# Nanobody variants against a bacterial asparaginase

The target is asparaginase from Betaproteobacteria bacterium.

Target sequence: MTSHEPLVFISCGGTIEKIYLPSSGTLGFDHSRVEKWLTSARLAPPWRCETLMLIDSLEMTAAHREALAARIAELPERHIIVLHGTDTMTESAQTLMLRRKADQVIVFTGAMVPAGLENSDAFFNLGLATSGVQLLSPGVYIAMSGRIFAADQAQKNHAEGMFESTKPNGSK

Starting nanobody sequence, numbered sequentially like the target: QVQLQESGGGLVQAGGSLRLSCAASGNTISNYIVGWYRQAPGKEREFVAGILKKFTDYADSVKGRFTISRDNAKNTVYLQMNSLKPEDTAVYYCAAFVNGSAHDYWGQGTQVTVSS

This is the structural model for those sequences.
Amino acid sequence: MTSHEPLVFISCGGTIEKIYLPSSGTLGFDHSRVEKWLTSARLAPPWRCETLMLIDSLEMTAAHREALAARIAELPERHIIVLHGTDTMTESAQTLMLRRKADQVIVFTGAMVPAGLENSDAFFNLGLATSGVQLLSPGVYIAMSGRIFAADQAQKNHAEGMFESTKPNGSK
Amino acid sequence: QVQLQESGGGLVQAGGSLRLSCAASGNTISNYIVGWYRQAPGKEREFVAGILKKFTDYADSVKGRFTISRDNAKNTVYLQMNSLKPEDTAVYYCAAFVNGSAHDYWGQGTQVTVSS
Repeated sequence: MTSHEPLVFISCGGTIEKIYLPSSGTLGFDHSRVEKWLTSARLAPPWRCETLMLIDSLEMTAAHREALAARIAELPERHIIVLHGTDTMTESAQTLMLRRKADQVIVFTGAMVPAGLENSDAFFNLGLATSGVQLLSPGVYIAMSGRIFAADQAQKNHAEGMFESTKPNGSK
Repeated sequence: QVQLQESGGGLVQAGGSLRLSCAASGNTISNYIVGWYRQAPGKEREFVAGILKKFTDYADSVKGRFTISRDNAKNTVYLQMNSLKPEDTAVYYCAAFVNGSAHDYWGQGTQVTVSS
């Protein structure tokens, strides 16, 4: 038996949500566009989105990661997608591994290129995360670079602009 | 099946130290996420510290005072609690799980009481 279990999208910012700001000539934030993107995606499951923060992940502090963990612990949904900057995504994801509820499936995703730009990876990654969150066992994952990683088995390769598997200590 | 047993709790004066142990049996926990949680009377259970391989994390209220560590040879996780305060008084629980597994394992808890 299949049901459309509801999804929640929690935005924490990152390049996926950055836009070009004509007044300053830089990339930055004004407000989240995630609801518009998800409406256009025509998702069959019920869904909602919530903006928790709009921040570059390099600027996130322990307090920001604690706020994310506290908010996720309050959510009634089991299927949680977190939009997050890529540079410290693994830190936040590992924090959630230590703090999540036992039944939650949490998938982090983001983008290397802002969603508003032609060659963005944003919508591909959102699709990957949305599919993964409905199929994976409870736990915390990263959906980036066409792959889904357990949160403790991923790192960002800055030179290649991609996520890759870590070499797990003692793992096969 | 993993079974967890906490030990090392007790009564201590403010400013003192305690070392909690979480000994695991039934299976090796070297690849498990292990965390310490605490519950004070009338409050929700809260995260204190966690360890996954070499990665550690701490609640802001204990950072700099508490240290989590793991001895895989003894299949045991420790919580060193220094500079204890009365607000650290709680039952401390050890929990273990693997990311992507449906099963969490919890100990019975050990009482820590910090007198002023």

All structures and binding outcomes here are computed predictions, not measurements.

## 1. G50S

The CDR2 replacement G50S ranks lower than the starting design, which remains the baseline. Neither nanobody can be placed reliably on the target, so contacts do not explain the difference.

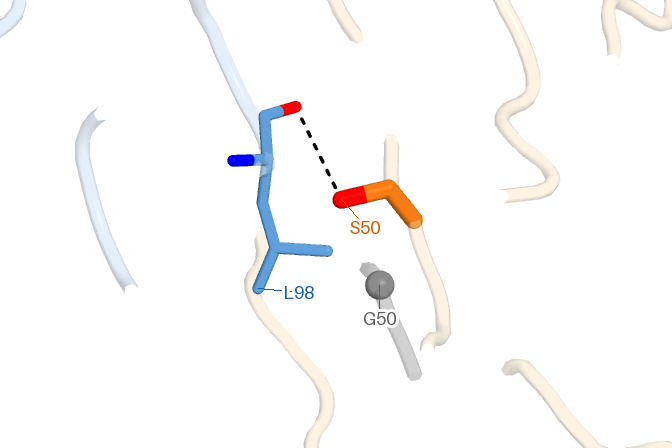
G50S is shown with target Leu98, with the old side chain in gray, the new one in orange and the target in blue. The close-ups each come from a single predicted structure, whose polar contacts are dashed; only those that persist from model to model count as bonds in the text.

## 2. K54S

K54S, also in CDR2, comes out ahead in the prediction and becomes the baseline. The nanobody now adopts a defined pose, although Ser54 makes no consistent contact with the target. Any benefit of removing the long, positively charged lysine is therefore probably indirect.

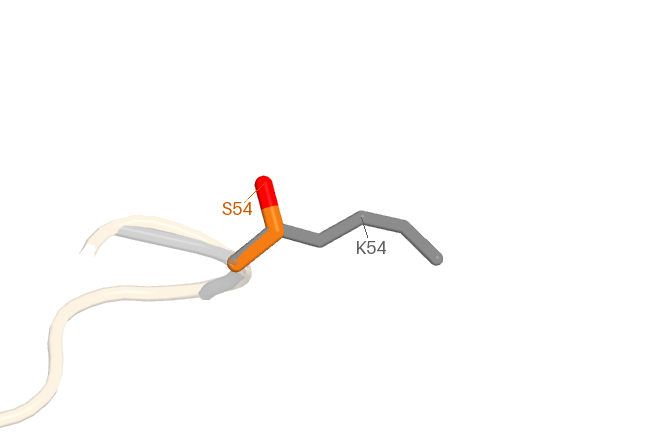
K54S is shown with the old binder laid onto the new pose and no target residue near enough to draw.

## 3. D57L+H103E

D57L+H103E is predicted to boost binding, and both replacements are carried forward. Binder Asp57 lies against target Leu98 and forms a salt bridge with target Arg99, but also sits near the negative charge of target Glu66. Leu57 gives up the salt bridge and rests against target Thr95, Leu98 and Arg99. Binder Lys63 loses both a salt bridge to Glu66 and an unfavorable approach to Arg99.

Nonpolar packing may suit this helical surface better than a mix of attraction and repulsion. Binder position 103 has no stable contact before or after, but its contribution cannot be separated.

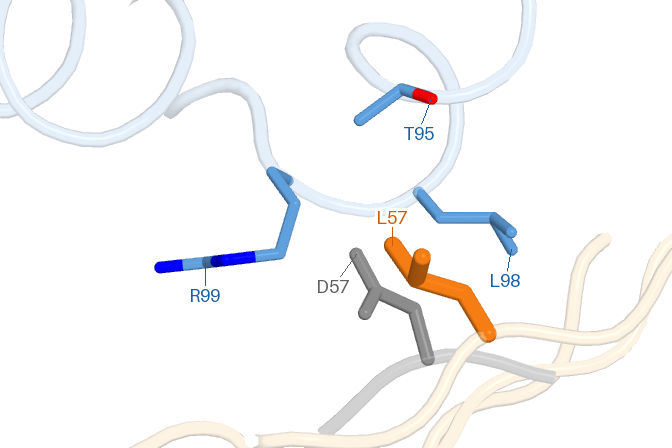
D57L is shown with target Thr95, Leu98 and Arg99.

## 4. N99K+G100K

The CDR3 variant N99K+G100K underperforms severely in silico and is discarded. In the baseline, binder Asn99 fits against target Met97 and Gly139 and hydrogen-bonds to the backbone of target Val140. Binder Gly100 shares a backbone-to-backbone hydrogen bond with target Pro138. With the lysines, no reliable pose remains, suggesting that this close approach cannot accommodate one or both long, charged side chains.

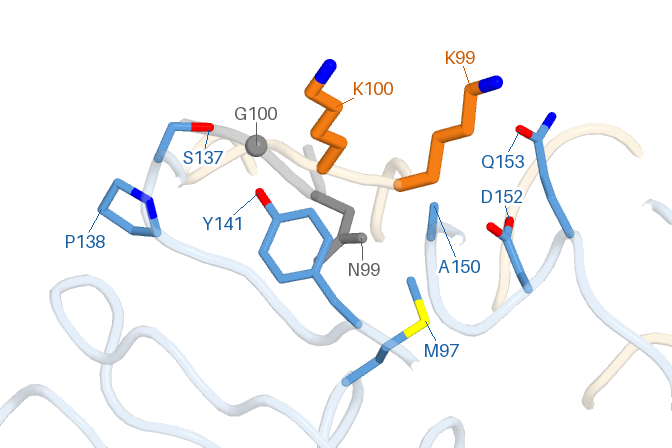
N99K+G100K is shown with target Met97, Ser137, Pro138, Tyr141, Ala150, Asp152 and Gln153.

## 5. N99E+G100V+A102G

N99E+G100V+A102G is expected to reduce affinity sharply, so the baseline stands. Besides altering Asn99 and Gly100, it removes the methyl group of binder Ala102, which leans on target Pro138. The pose becomes uncertain. Added charge, crowding by valine and greater loop flexibility are all plausible causes.

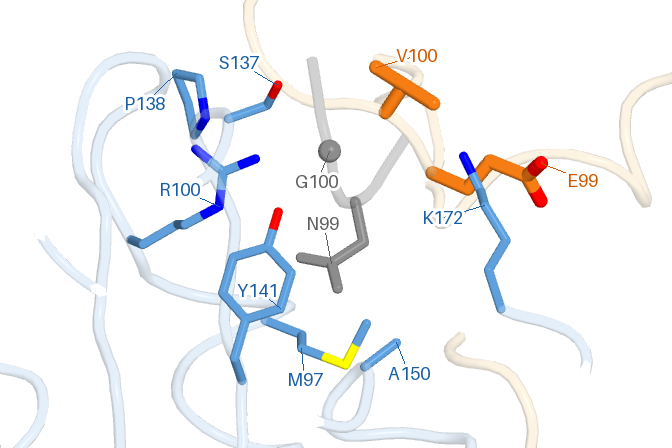
N99E+G100V is shown on the earlier design's pose with target Met97, Arg100, Ser137, Pro138, Tyr141, Ala150 and Lys172.

## 6. G50N+N99V

G50N+N99V ranks far lower and is dropped. Binder Gly50 only grazes target Leu98 in the baseline, and the variant has no dependable placement. Valine lacks the amide with which Asn99 bonds to the target backbone. Every variant so far that removes Asn99 loses the pose, which suggests that it matters, though none changes it alone.

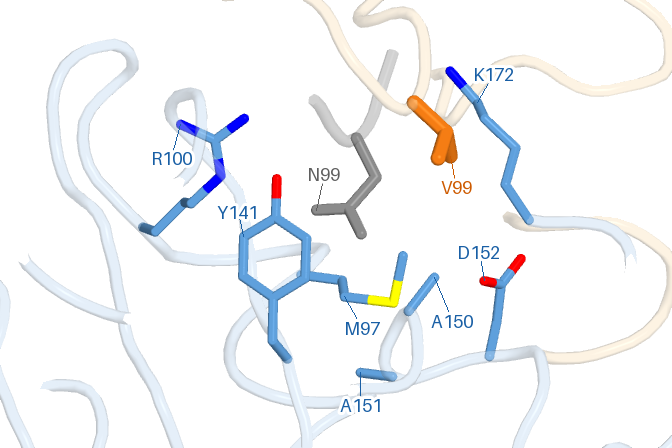
N99V is shown on the earlier design's pose with target Met97, Arg100, Tyr141, Ala150, Ala151, Asp152 and Lys172.

## 7. D104Y

With D104Y, the nanobody comes out far ahead in the prediction, giving a new baseline. In CDR3, Asp104 hardly reaches target Ala102. Tyr104 lies against that residue and hydrogen-bonds to the backbone of target Arg100, while the backbone of binder Val98 gains a hydrogen bond to the same arginine. Tyrosine probably suits this target loop because it combines a broad packing face with a hydroxyl at its tip.

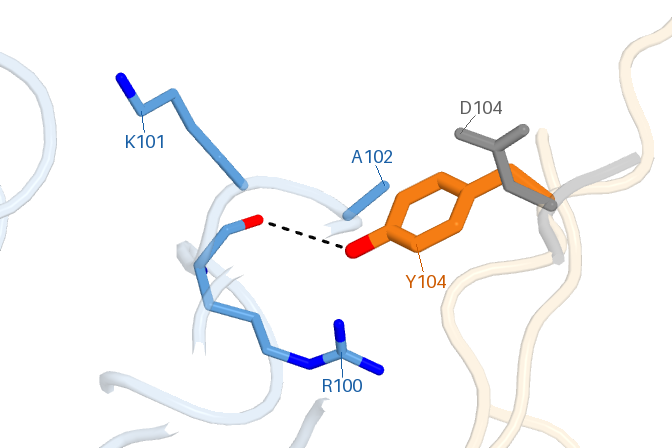
D104Y is shown with target Arg100, Lys101 and Ala102.

## 8. V98Q

V98Q ranks about level with the baseline and is not adopted. This CDR3 position bonds to target Arg100 through its own backbone, which may explain why either side chain serves. Binder Leu52 gains contact with target Gln94, and binder Lys53 gains a salt bridge to target Asp152, without a net predicted benefit.

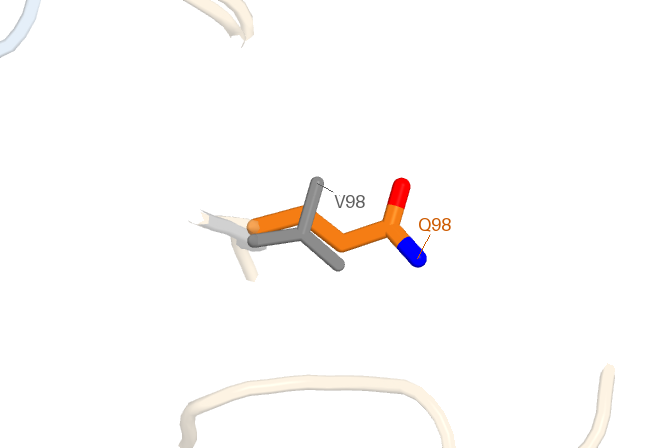
V98Q is shown with no target residue close enough to draw.

## 9. I29V

Predicted binding is essentially unchanged by I29V, and the baseline keeps Ile29. Neither side chain at this CDR1 position engages the target consistently, so removing one carbon plausibly matters little.

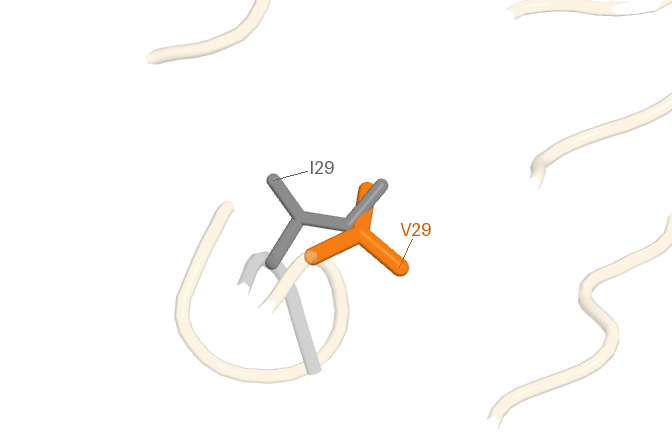
I29V is shown with no target residue within drawing range.

## 10. S101N

S101N is predicted to diminish binding and is set aside. Both CDR3 residues form a backbone-to-backbone hydrogen bond with target Pro138. With asparagine, however, the binder backbone loses its hydrogen bonds to target Arg100 at positions 101 and 98. The smaller serine may support a loop shape that presents these backbone groups to the arginine.

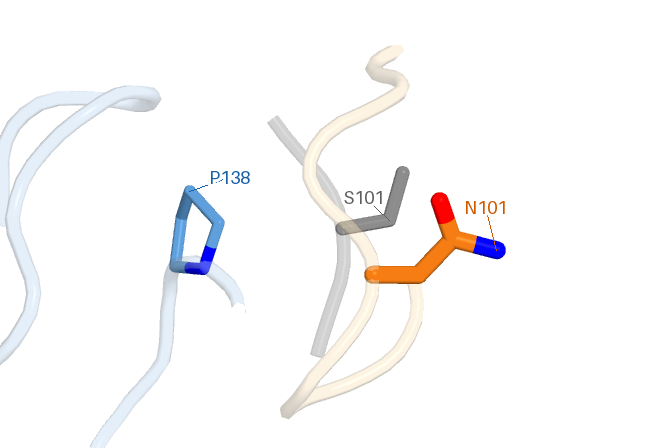
S101N is shown with target Pro138.

## 11. Y104W

Y104W underperforms in silico, so Tyr104 stays. Tryptophan still meets target Ala102 but lacks the hydrogen bond to the backbone of target Arg100. Binder Val98 also loses its bond to Arg100, and binder Leu52 and Phe55 lose contact with target Asp152 and Thr95, respectively. Aromatic bulk alone seems not to substitute for tyrosine's shape and hydroxyl.

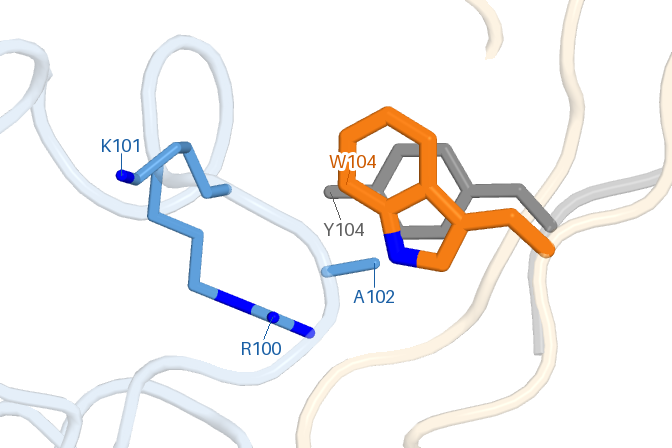
Y104W is shown with target Arg100, Lys101 and Ala102.

## 12. F55P+Y104L

F55P+Y104L comes out far behind in the prediction and is rejected. In the baseline, Phe55 of CDR2 covers target Gln94, Thr95 and Leu98, while Tyr104 holds the adjoining target loop. Neither Pro55 nor Leu104 keeps a stable contact.

The nanobody shifts. Its Ile33 meets target Gln94, its Phe47 meets target Leu98, and its Tyr37 bonds to the Leu98 backbone. Meanwhile, binder Leu52 leaves target Asp152, and binder Leu57 leaves target Leu98 and Arg99. The new contacts apparently cannot offset the losses, for which either replacement could be responsible.

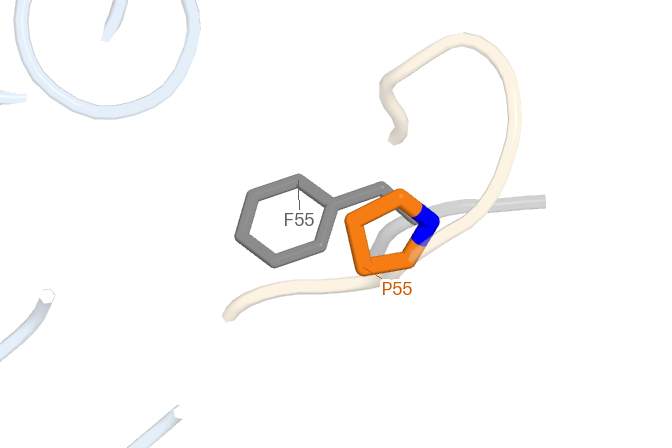
F55P is shown with the old binder laid onto the new pose and no target residue near enough to draw.

## 13. F97L

F97L is expected to reduce affinity greatly, leaving the baseline in place. Phe97 of CDR3 lightly brushes target Met97, Leu98 and Arg100, whereas leucine brushes only Met97. Binder Val98 loses its bond to Arg100, and binder Leu52 gains contact with target Gln94. These modest changes do not fully explain so large an effect, and the ring may also help shape CDR3.

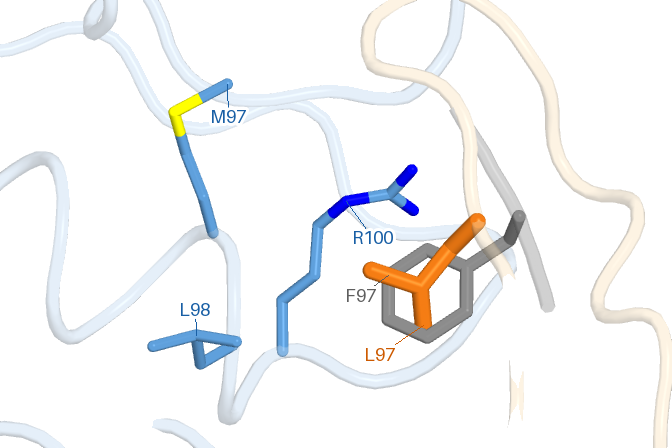
F97L is shown with target Met97, Leu98 and Arg100.

## 14. L52V+F97H+V98Q

L52V+F97H+V98Q outperforms the baseline in silico and takes its place. In CDR2, Val52 keeps leucine's contacts with target Met97 and Asp152 and adds target Leu98. Binder His97 exchanges phenylalanine's glancing contacts for a hydrogen bond to the Met97 backbone, and binder Gln98 preserves the backbone bond to target Arg100. Elsewhere, binder Phe47 settles against Leu98, while binder Lys53 lies along Asp152 and bonds to its backbone.

Unlike leucine, histidine retains a flat ring and offers a polar group, which may suit position 97. V98Q alone is neutral, pointing toward the other replacements or the combination, but no single one can be credited.

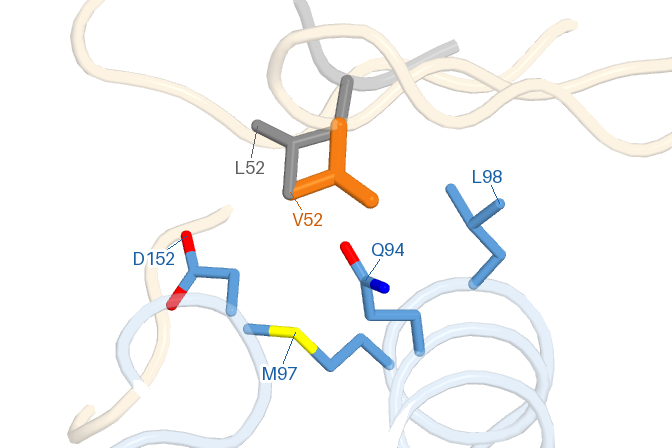
L52V is shown with target Gln94, Met97, Leu98 and Asp152.

## 15. F55S

F55S ranks far lower and is not kept. Where binder Phe55 spans target Gln94, Thr95 and Leu98, serine only skims Gln94 and Leu98. Binder Phe47 loses contact with Leu98, and target Asp152 loses both its contact with binder Val52 and its salt bridge with binder Lys53. Target Glu66 gains contact with binder Leu57 and a salt bridge with binder Lys63, but also comes near the like-charged binder Asp60. A large nonpolar side chain at position 55 probably helps seat CDR2 on the helix.

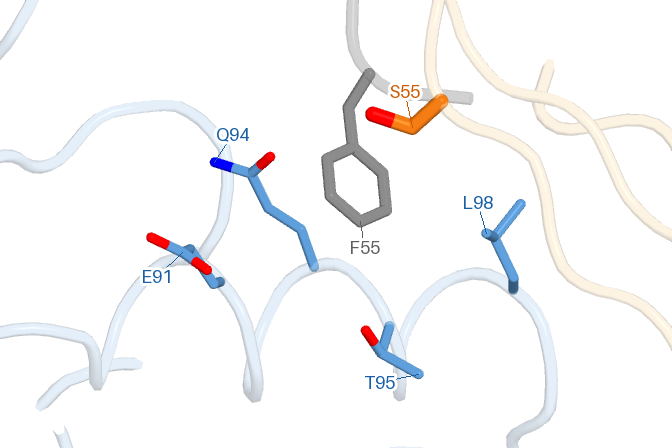
F55S is shown with target Glu91, Gln94, Thr95 and Leu98.

## Final design and target preferences

The best design is variant 14, which carries L52V+K54S+D57L+F97H+V98Q+H103E+D104Y. It ranks far higher than the start and has a confidently predicted interface.

Final sequence: QVQLQESGGGLVQAGGSLRLSCAASGNTISNYIVGWYRQAPGKEREFVAGIVKSFTLYADSVKGRFTISRDNAKNTVYLQMNSLKPEDTAVYYCAAHQNGSAEYYWGQGTQVTVSS

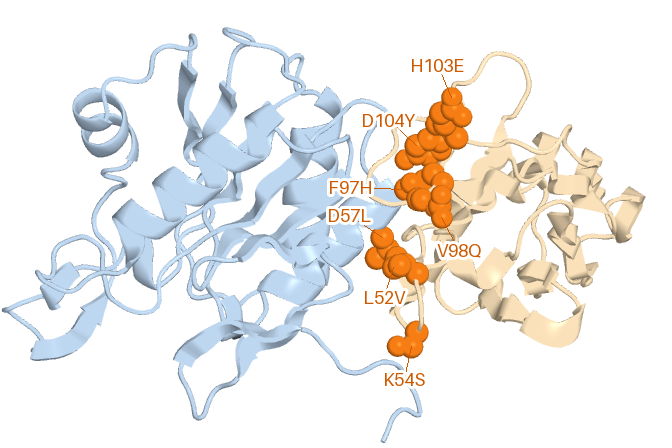
The final complex is shown with the target in pale blue, the binder in pale orange and side chains that differ from the start as orange spheres.

The predictions favor nonpolar coverage of the target helix from Gln94 to Arg99, centered on Leu98. Binder Ile33, Val52 and Leu57 supply aliphatic side chains, and Phe55 and framework Phe47 supply rings. Beside this patch, the positive charge of binder Lys53 pairs with target Asp152.

In CDR3, they favor hydrogen bonds involving backbone groups. Binder His97, Asn99 and Tyr104 offer polar side chains to the backbones of target Met97, Val140 and Arg100, respectively. The small binder residues Gly100, Ser101 and Ala102 fit closely against target Pro138, while the binder backbone at positions 98 and 101 engages Arg100.

The predictions argue against serine at binder position 55, leucine at 97, asparagine at 101 and tryptophan at 104. Combined replacements also warn against disturbing Asn99 and Gly100. Positions 29 and 98, whose side chains make no consistent target contact, tolerate the replacements tried.